# Mutational analysis of a nanobody designed against a RelE/ParE family toxin

The target was a type II toxin-antitoxin system RelE/ParE family toxin from *Longimicrobium* sp.

Target sequence: MNDDVQVVPTEWFVRDVRRLSANLRARVDRRIRELGKKGWVASARSRDVAELDDGIWELRVLGQGTAFRVLFFLDPRYPGRRVVLMACVAKASMKKAHVMTSEIERAKARRAQWLPQEMTR

Starting nanobody, numbered sequentially: QVQLVESGGGLVQAGGSLRLSCAVSGRTSSDYNMGWFRQAPGKEREFVAGIWPPGNFTYVADSAKGRFTISRDNAKNSVYLQMDSLKPEDTALYYCAAYNYYDYTLRIPPEDVLYWGQGTQVTVSS

Here is the predicted structure of the unmutated complex.
Amino acid sequence: MNDDVQVVPTEWFVRDVRRLSANLRARVDRRIRELGKKGWVASARSRDVAELDDGIWELRVLGQGTAFRVLFFLDPRYPGRRVVLMACVAKASMKKAHVMTSEIERAKARRAQWLPQEMTR
Amino acid sequence: QVQLVESGGGLVQAGGSLRLSCAVSGRTSSDYNMGWFRQAPGKEREFVAGIWPPGNFTYVADSAKGRFTISRDNAKNSVYLQMDSLKPEDTALYYCAAYNYYDYTLRIPPEDVLYWGQGTQVTVSS
């Protein structure tokens, strides 16, 4: 069975997306579904994702007049098989260097909180 | 090659409780996002509850919120649905489901489920 990528939401990610309009939420959902169905290798070759810093990645999402990013990490205990969604942020808020750094550091803090809670096999 | 086997259904009076179990074989339950669906006669299959890593992140549909609890036991490779304060409208065939969730709503359309169990009947009498 081809179920190569598990996509795991977090409460933080769900909260971020719930603040978006219905149209923007649908665009985010579509892009995430594409990531999961493509699998990691194909997604990593595309221009749709980029590593930002220290294993924090972005998934690029274009909305009507708005660009935003889903910040995620790959769970190292499930190489290439588990994407953990940490945040959804507007691209405009990341244009300034200090704002971009702040969003990345927040994603790192969320990862640090999330990983110890996970029961491993 | 993943198999999901439900158990624990039965007949219960309104206000009673049941605990459904879903035994996962072939892979570990944590390899998937896990959930429960139900289908009452003449109705479409509907999402009831989901559980995601780290295992304490859960969602219960509004119709069952406060009455049903989903949980996972990694040692037994099983997922559970504790159903309390049962009502006649909870009567349905209950299905365990495994999926790779990607929707912000935390609910999953049935067409996105990767593996289904065979179902276990819950009947709640007045």

All structures and binding effects described here were predicted by computation, and none was measured.

## P54S, Y101F and Y102F

In the starting nanobody, P54 lay against target W114, Q117 and E118, Y101 against target P9, and Y102 against target V7, I32 and R33. Mutating all three was computed to be strongly unfavorable. No reliable binding geometry emerged, leaving the cause unresolved.

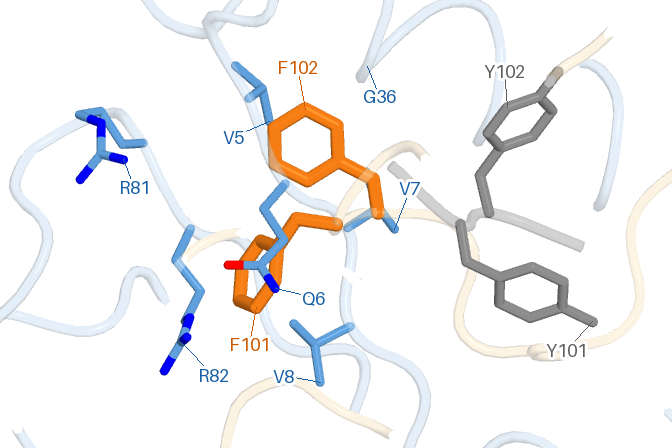
Y102F and Y101F overlaid on the parent pose near target V7, V8 and R82, with old side chains gray, new ones orange and target residues blue. Here and below, any dashes link polar atoms that lie close in one sampled model; some don't hold up in repeat predictions, and the text doesn't count them.

## W52T, Y102L and D103I

Binder W52 rested on target P9, Y102 touched target V7, I32 and R33, and D103 sat near the similarly charged target D29. The modelled interaction became much weaker. This mutant could not be placed with confidence; losing two aromatic rings may have outweighed any relief of charge repulsion.

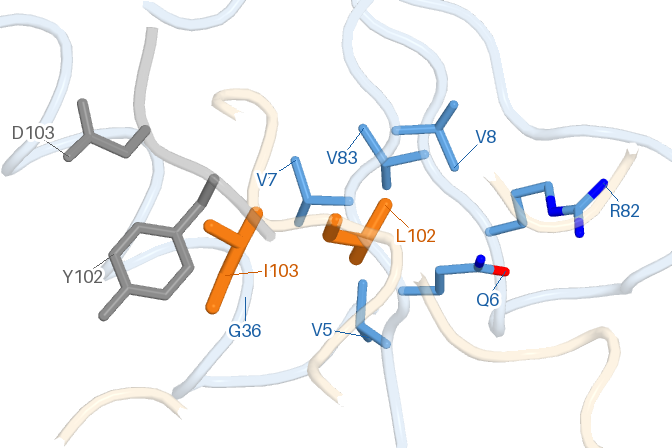
Y102L and D103I overlaid on the parent pose near target V5, Q6, V7 and V8.

## Y101W and Y104L

Binder Y101 contacted target P9, while Y104 lay against target V17, R25 and D29, its backbone hydrogen-bonded to D29. This pair was computed to be highly unfavorable. Without a dependable pose, neither mutation could be singled out.

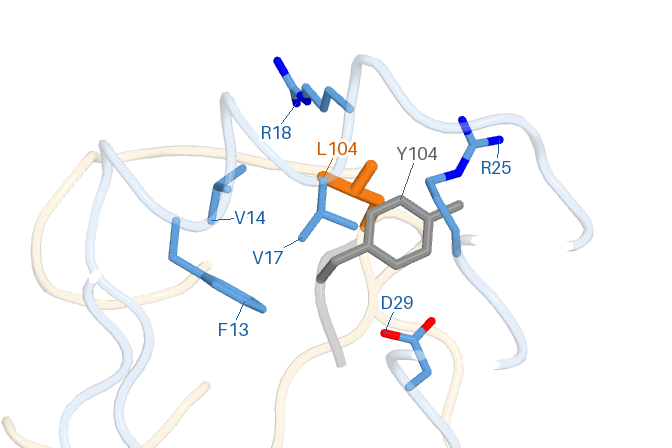
Y104L beside target F13, V17, R25 and D29.

## D31N, Y102V and Y104T

Binder D31 only grazed target Q6 and Y78. Y102 covered target V7, I32 and R33, and Y104 met target V17, R25 and D29. The modelled interaction grew stronger, and this mutant became the parent sequence.

N31 remained peripheral, V102 touched target V7 and P9, and binder Y101 took over the contacts with I32 and R33. T104 packed against target F13 and V17 and hydrogen-bonded to D29 through both backbone and side chain. Threonine, offering a methyl group and a hydroxyl, plausibly suited this mixed surface, although its contribution was not isolated.

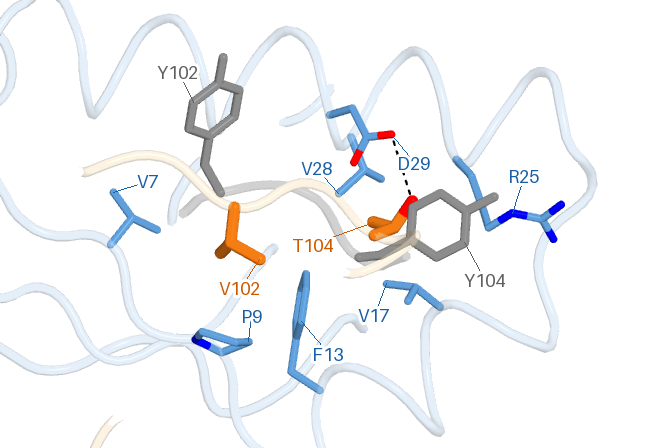
Y104T and Y102V with target V7, P9, F13, V17 and D29.

## W52L, D103Y and T104Y

Binder W52 lay on target P9, D103 adjoined target D29, and T104 bonded twice to D29. The computed effect was very unfavorable. L52 and Y103 kept their partners, but Y104 exchanged both D29 bonds for one to target R25, and binder P53 lost target R82 and W114. The larger residues may have shifted the binder.

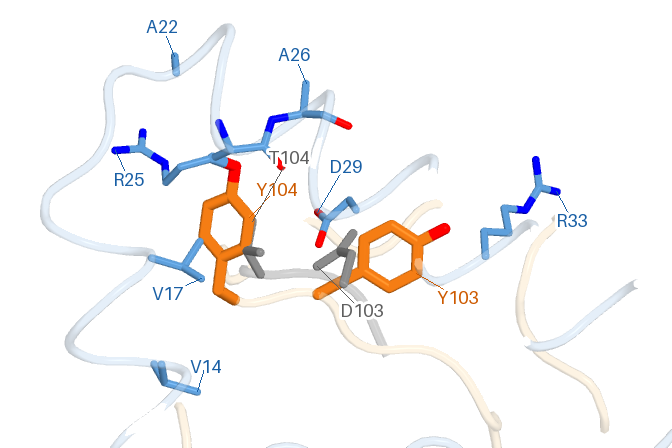
T104Y and D103Y with target V17, R25, D29 and R33.

## N31D, V102F and D112S

Binder N31 made only glancing contacts, V102 touched target V7 and P9, and D112 formed a salt bridge with target R33. The combination was computed to be favorable and was carried forward as the parent sequence.

F102 reached target V7, V8, P9, F13, I32 and L85, suggesting that its ring filled a hydrophobic patch that valine had only partly covered. The restored D31 paired with target R121. S112 had no persistent partner, so the R33 salt bridge appeared dispensable in this background.

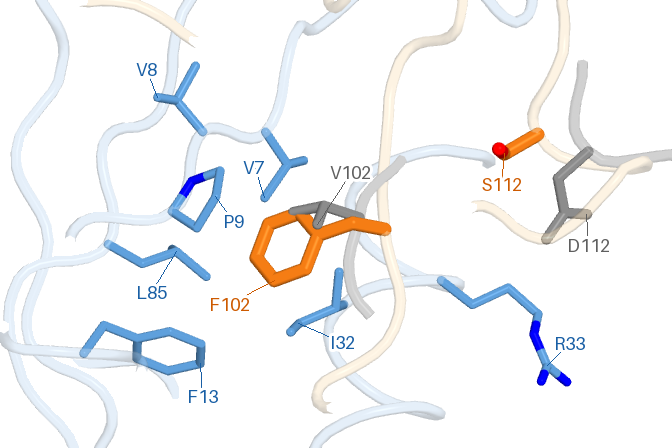
V102F and D112S with target V7, P9, F13, I32, R33 and L85.

## N33L, F57L and Y101E

Binder N33 hydrogen-bonded to target Q6 and the V7 backbone, F57 spanned target P9, T10, E11 and V14, and Y101 touched target V7, R33 and G36. The modelled interaction weakened sharply. L33 could form neither hydrogen bond, and L57 no longer reached V14. E101 gained a salt bridge with R33, which apparently did not compensate.

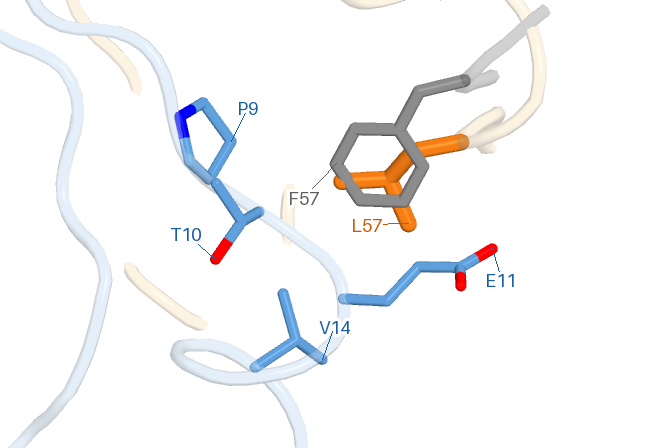
F57L beside target P9, T10, E11 and V14.

## F102V and L106F

Binder F102 occupied the hydrophobic patch around target F13 and L85, and L106 touched target P9 and V14. This mutant was computed to be unfavorable. F106 reached nothing new, while V102 retained only target V7 and P9. The shrunken contact supported a preference for phenylalanine at 102, though F106 may have contributed.

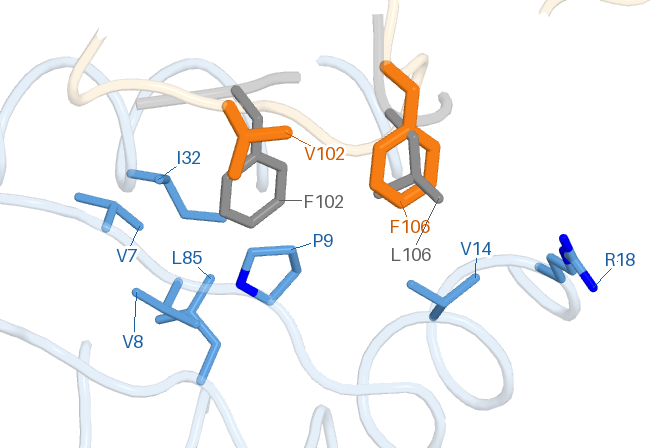
F102V and L106F with target V7, P9, V14, I32 and L85.

## N33F, P53A and F57Y

Binder N33 bonded to target Q6 and V7, P53 nestled against target V8, R82 and W114, and F57 covered target P9 through E11 and V14. A much weaker modelled interaction followed. The pose was uncertain, but phenylalanine could not have supplied the side-chain hydrogen bonds of N33.

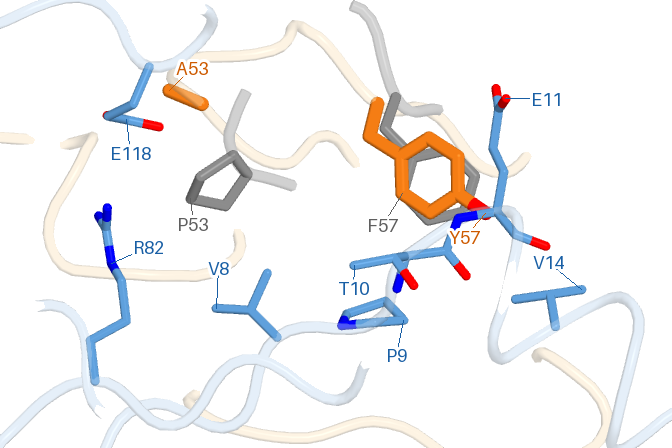
F57Y and P53A overlaid on the parent pose near target V8, P9, E11 and R82.

## F57N, L106V and E111D

Binder F57 and L106 shared target P9 and V14, whereas E111 scarcely reached target R33. Shortening all three was computed to be markedly unfavorable. None of the replacements held a stable contact, and the uncovering of nonpolar P9 and V14 was a likely cause.

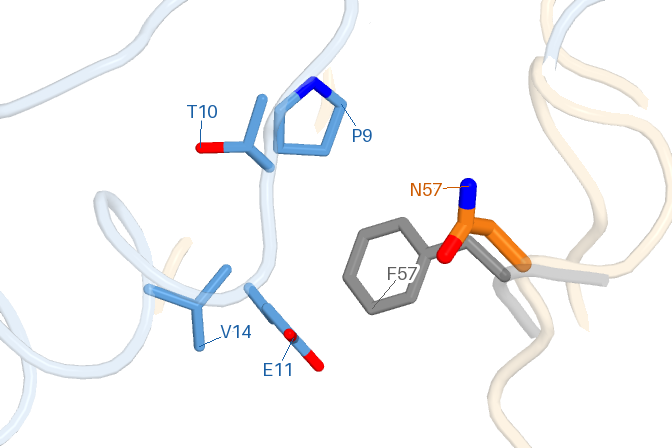
F57N beside target P9, T10, E11 and V14.

## Y101T and T104W

Binder Y101 contacted target V7, R33 and G36, and T104 fitted among target F13, V17, V28 and D29. The modelled interaction was greatly weakened. T101 lost steady contact altogether. W104 reached target V14, R18 and R25 but gave up F13, V28 and the side-chain bond to D29, perhaps because its ring was too large for the threonine site.

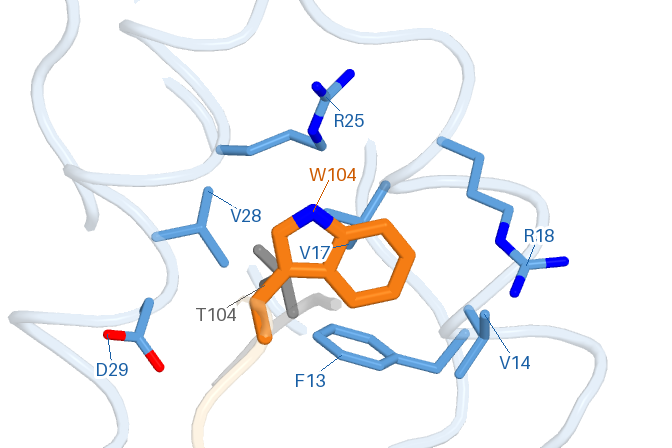
T104W with target F13, V14, V17, R18, R25 and D29.

## W52Y and Y115F

Binder W52 packed against target P9, and Y115 had no lasting target contact. These mutations were computed to be favorable, giving a new parent sequence.

Y52 still rested on P9, and F115 remained without a partner. Elsewhere, binder N100 regained target V5 and Q6, and binder D31 replaced S30 in bonding to target Y78, while some Q6 contacts were lost. The smaller ring may have allowed the loops to resettle, but the contacts did not clearly explain the gain.

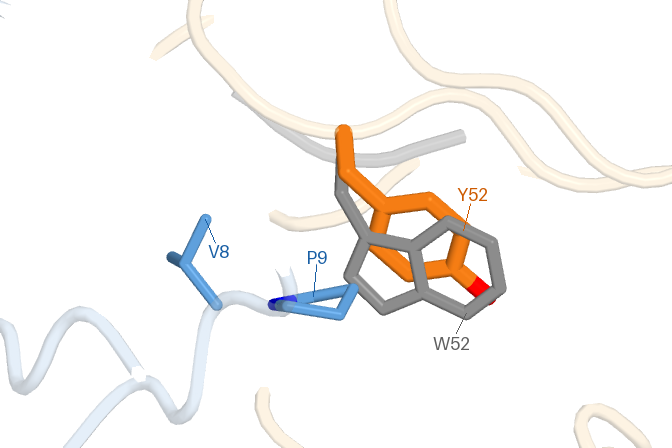
W52Y beside target V8 and P9.

## F57I, N100D and T104L

Binder F57 touched target P9, E11 and V14. N100 packed against target V5 and Q6 and bonded to the D3 and V7 backbones, and T104 bonded to target D29. The mutant was computed to be strongly unfavorable.

D100 gained a salt bridge with target R81 but lost the D3 bond, and both I57 and binder L106 lost target V14. L104 preserved hydrophobic packing but lacked a hydroxyl for D29. Together these losses probably outweighed the new ion pair.

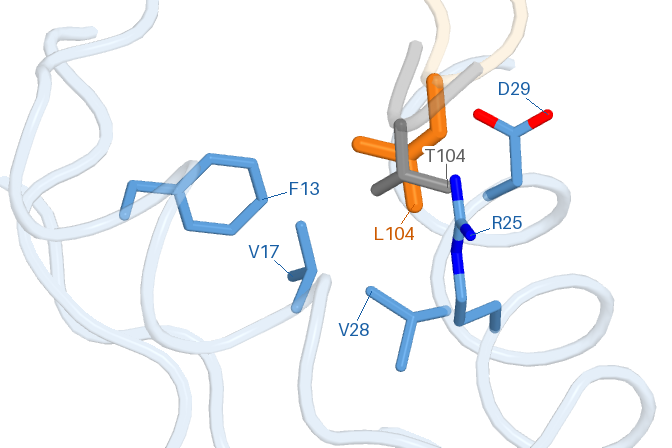
T104L with target F13, V17, V28 and D29.

## N100S, D103T and T104Y

Binder N100 engaged target D3, V5, Q6 and V7, while D103 and T104 both met target D29. Here the modelled interaction became far weaker. S100 kept only the backbone bond to V7. Y104 bonded to target R25 but lost F13 and the side-chain bond to D29. Removing the like charge at 103 was evidently insufficient to offset these changes.

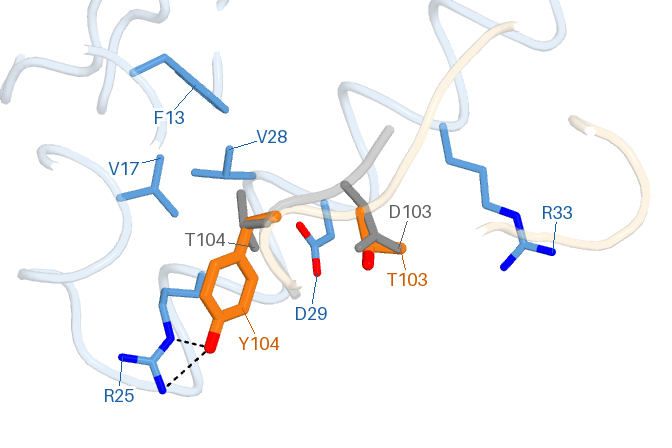
T104Y and D103T with target F13, V17, R25 and D29.

## Y101F, F102V and T104L

Binder Y101 lay against target R33, F102 against target V7, P9, F13 and L85, and T104 against target F13, V17, R25 and D29. The result was computed to be highly unfavorable. F101 retained R33, but V102 touched only P9, and L104 again lacked the side-chain bond to D29. Both deficits had appeared in earlier unfavorable mutants and were plausible causes.

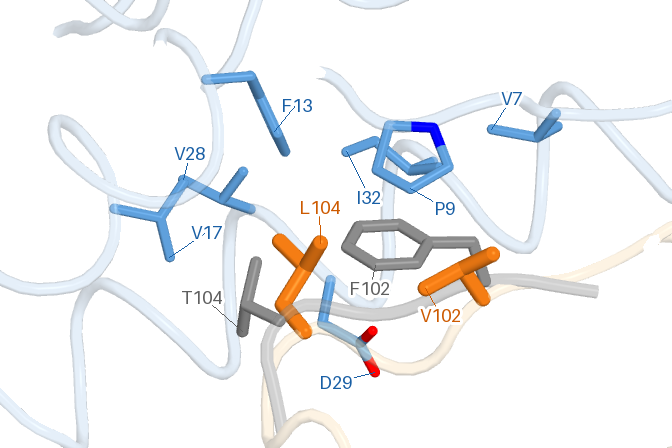
T104L and F102V with target V7, P9, F13, V17 and D29.

## P53R, N100S and T104F

Binder P53 contacted target V8, R82 and W114, N100 followed target D3, V5, Q6 and V7, and T104 bonded to target D29. The modelled interaction weakened considerably. No trustworthy pose was obtained, although an arginine beside R82 could have introduced both crowding and repulsion.

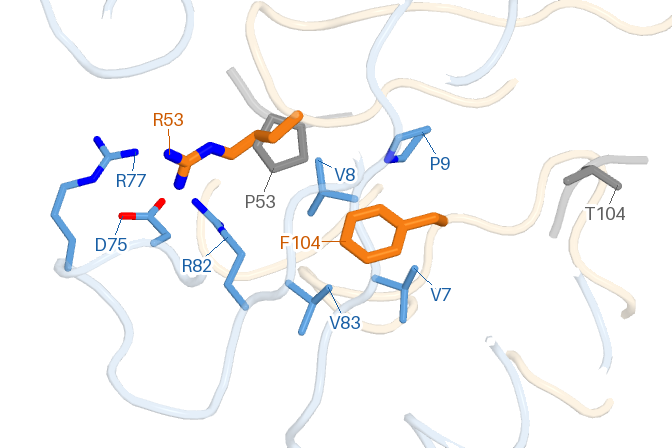
T104F and P53R overlaid on the parent pose near target V7, V8, P9 and R82.

## P53A and T104W

Binder P53 sat against target V8, R82 and W114, and T104 between target F13, V17 and D29. This pairing was computed to be very unfavorable. As with every mutant lacking P53, the placement was unreliable, hinting that proline supported the loop shape or its packing.

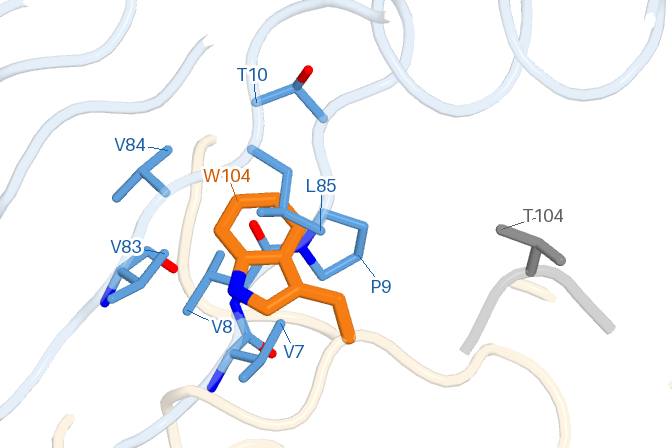
T104W overlaid on the parent pose near target V7, V8, P9 and L85.

## The resulting design and the target's preferences

The best design was the W52Y and Y115F mutant, which also inherited Y102F, Y104T and D112S. Its modelled interaction was far stronger than that of the starting nanobody, and its interface was predicted with confidence.

Final sequence: QVQLVESGGGLVQAGGSLRLSCAVSGRTSSDYNMGWFRQAPGKEREFVAGIYPPGNFTYVADSAKGRFTISRDNAKNSVYLQMDSLKPEDTALYYCAAYNYFDTTLRIPPESVLFWGQGTQVTVSS

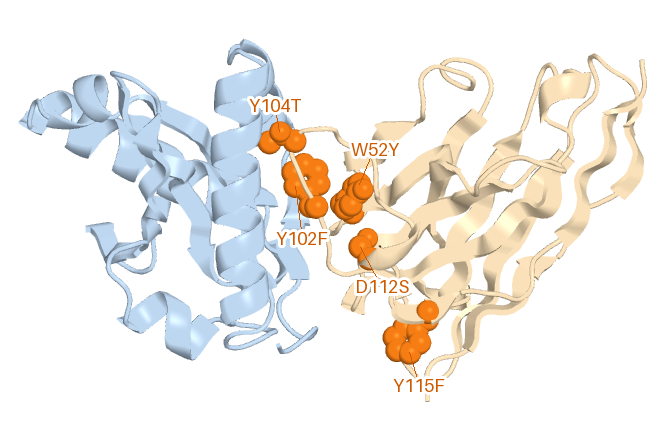
The final complex, with the target pale blue, the binder pale orange and side chains that differ from the start as orange spheres.

The predictions favored phenylalanine at binder position 102, covering target V7, P9, F13 and L85, and a small hydroxyl-bearing threonine at 104, packing on target F13 and V17 while bonding to D29. They also favored asparagines at binder 33 and 100 for hydrogen bonding along target D3 to V7. Around this core, the preferred binder residues were Y52 on target P9, P53 against V8, R82 and W114, Y101 against R33, and hydrophobic F57 and L106 over V14.

The predictions argued against bulky or purely nonpolar residues at binder 104, smaller side chains at 57 or 102, and replacement of P53. New salt bridges did not rescue mutants that had lost packing or hydrogen bonds. Because every mutant combined several mutations, these preferences remained inferences from recurring patterns.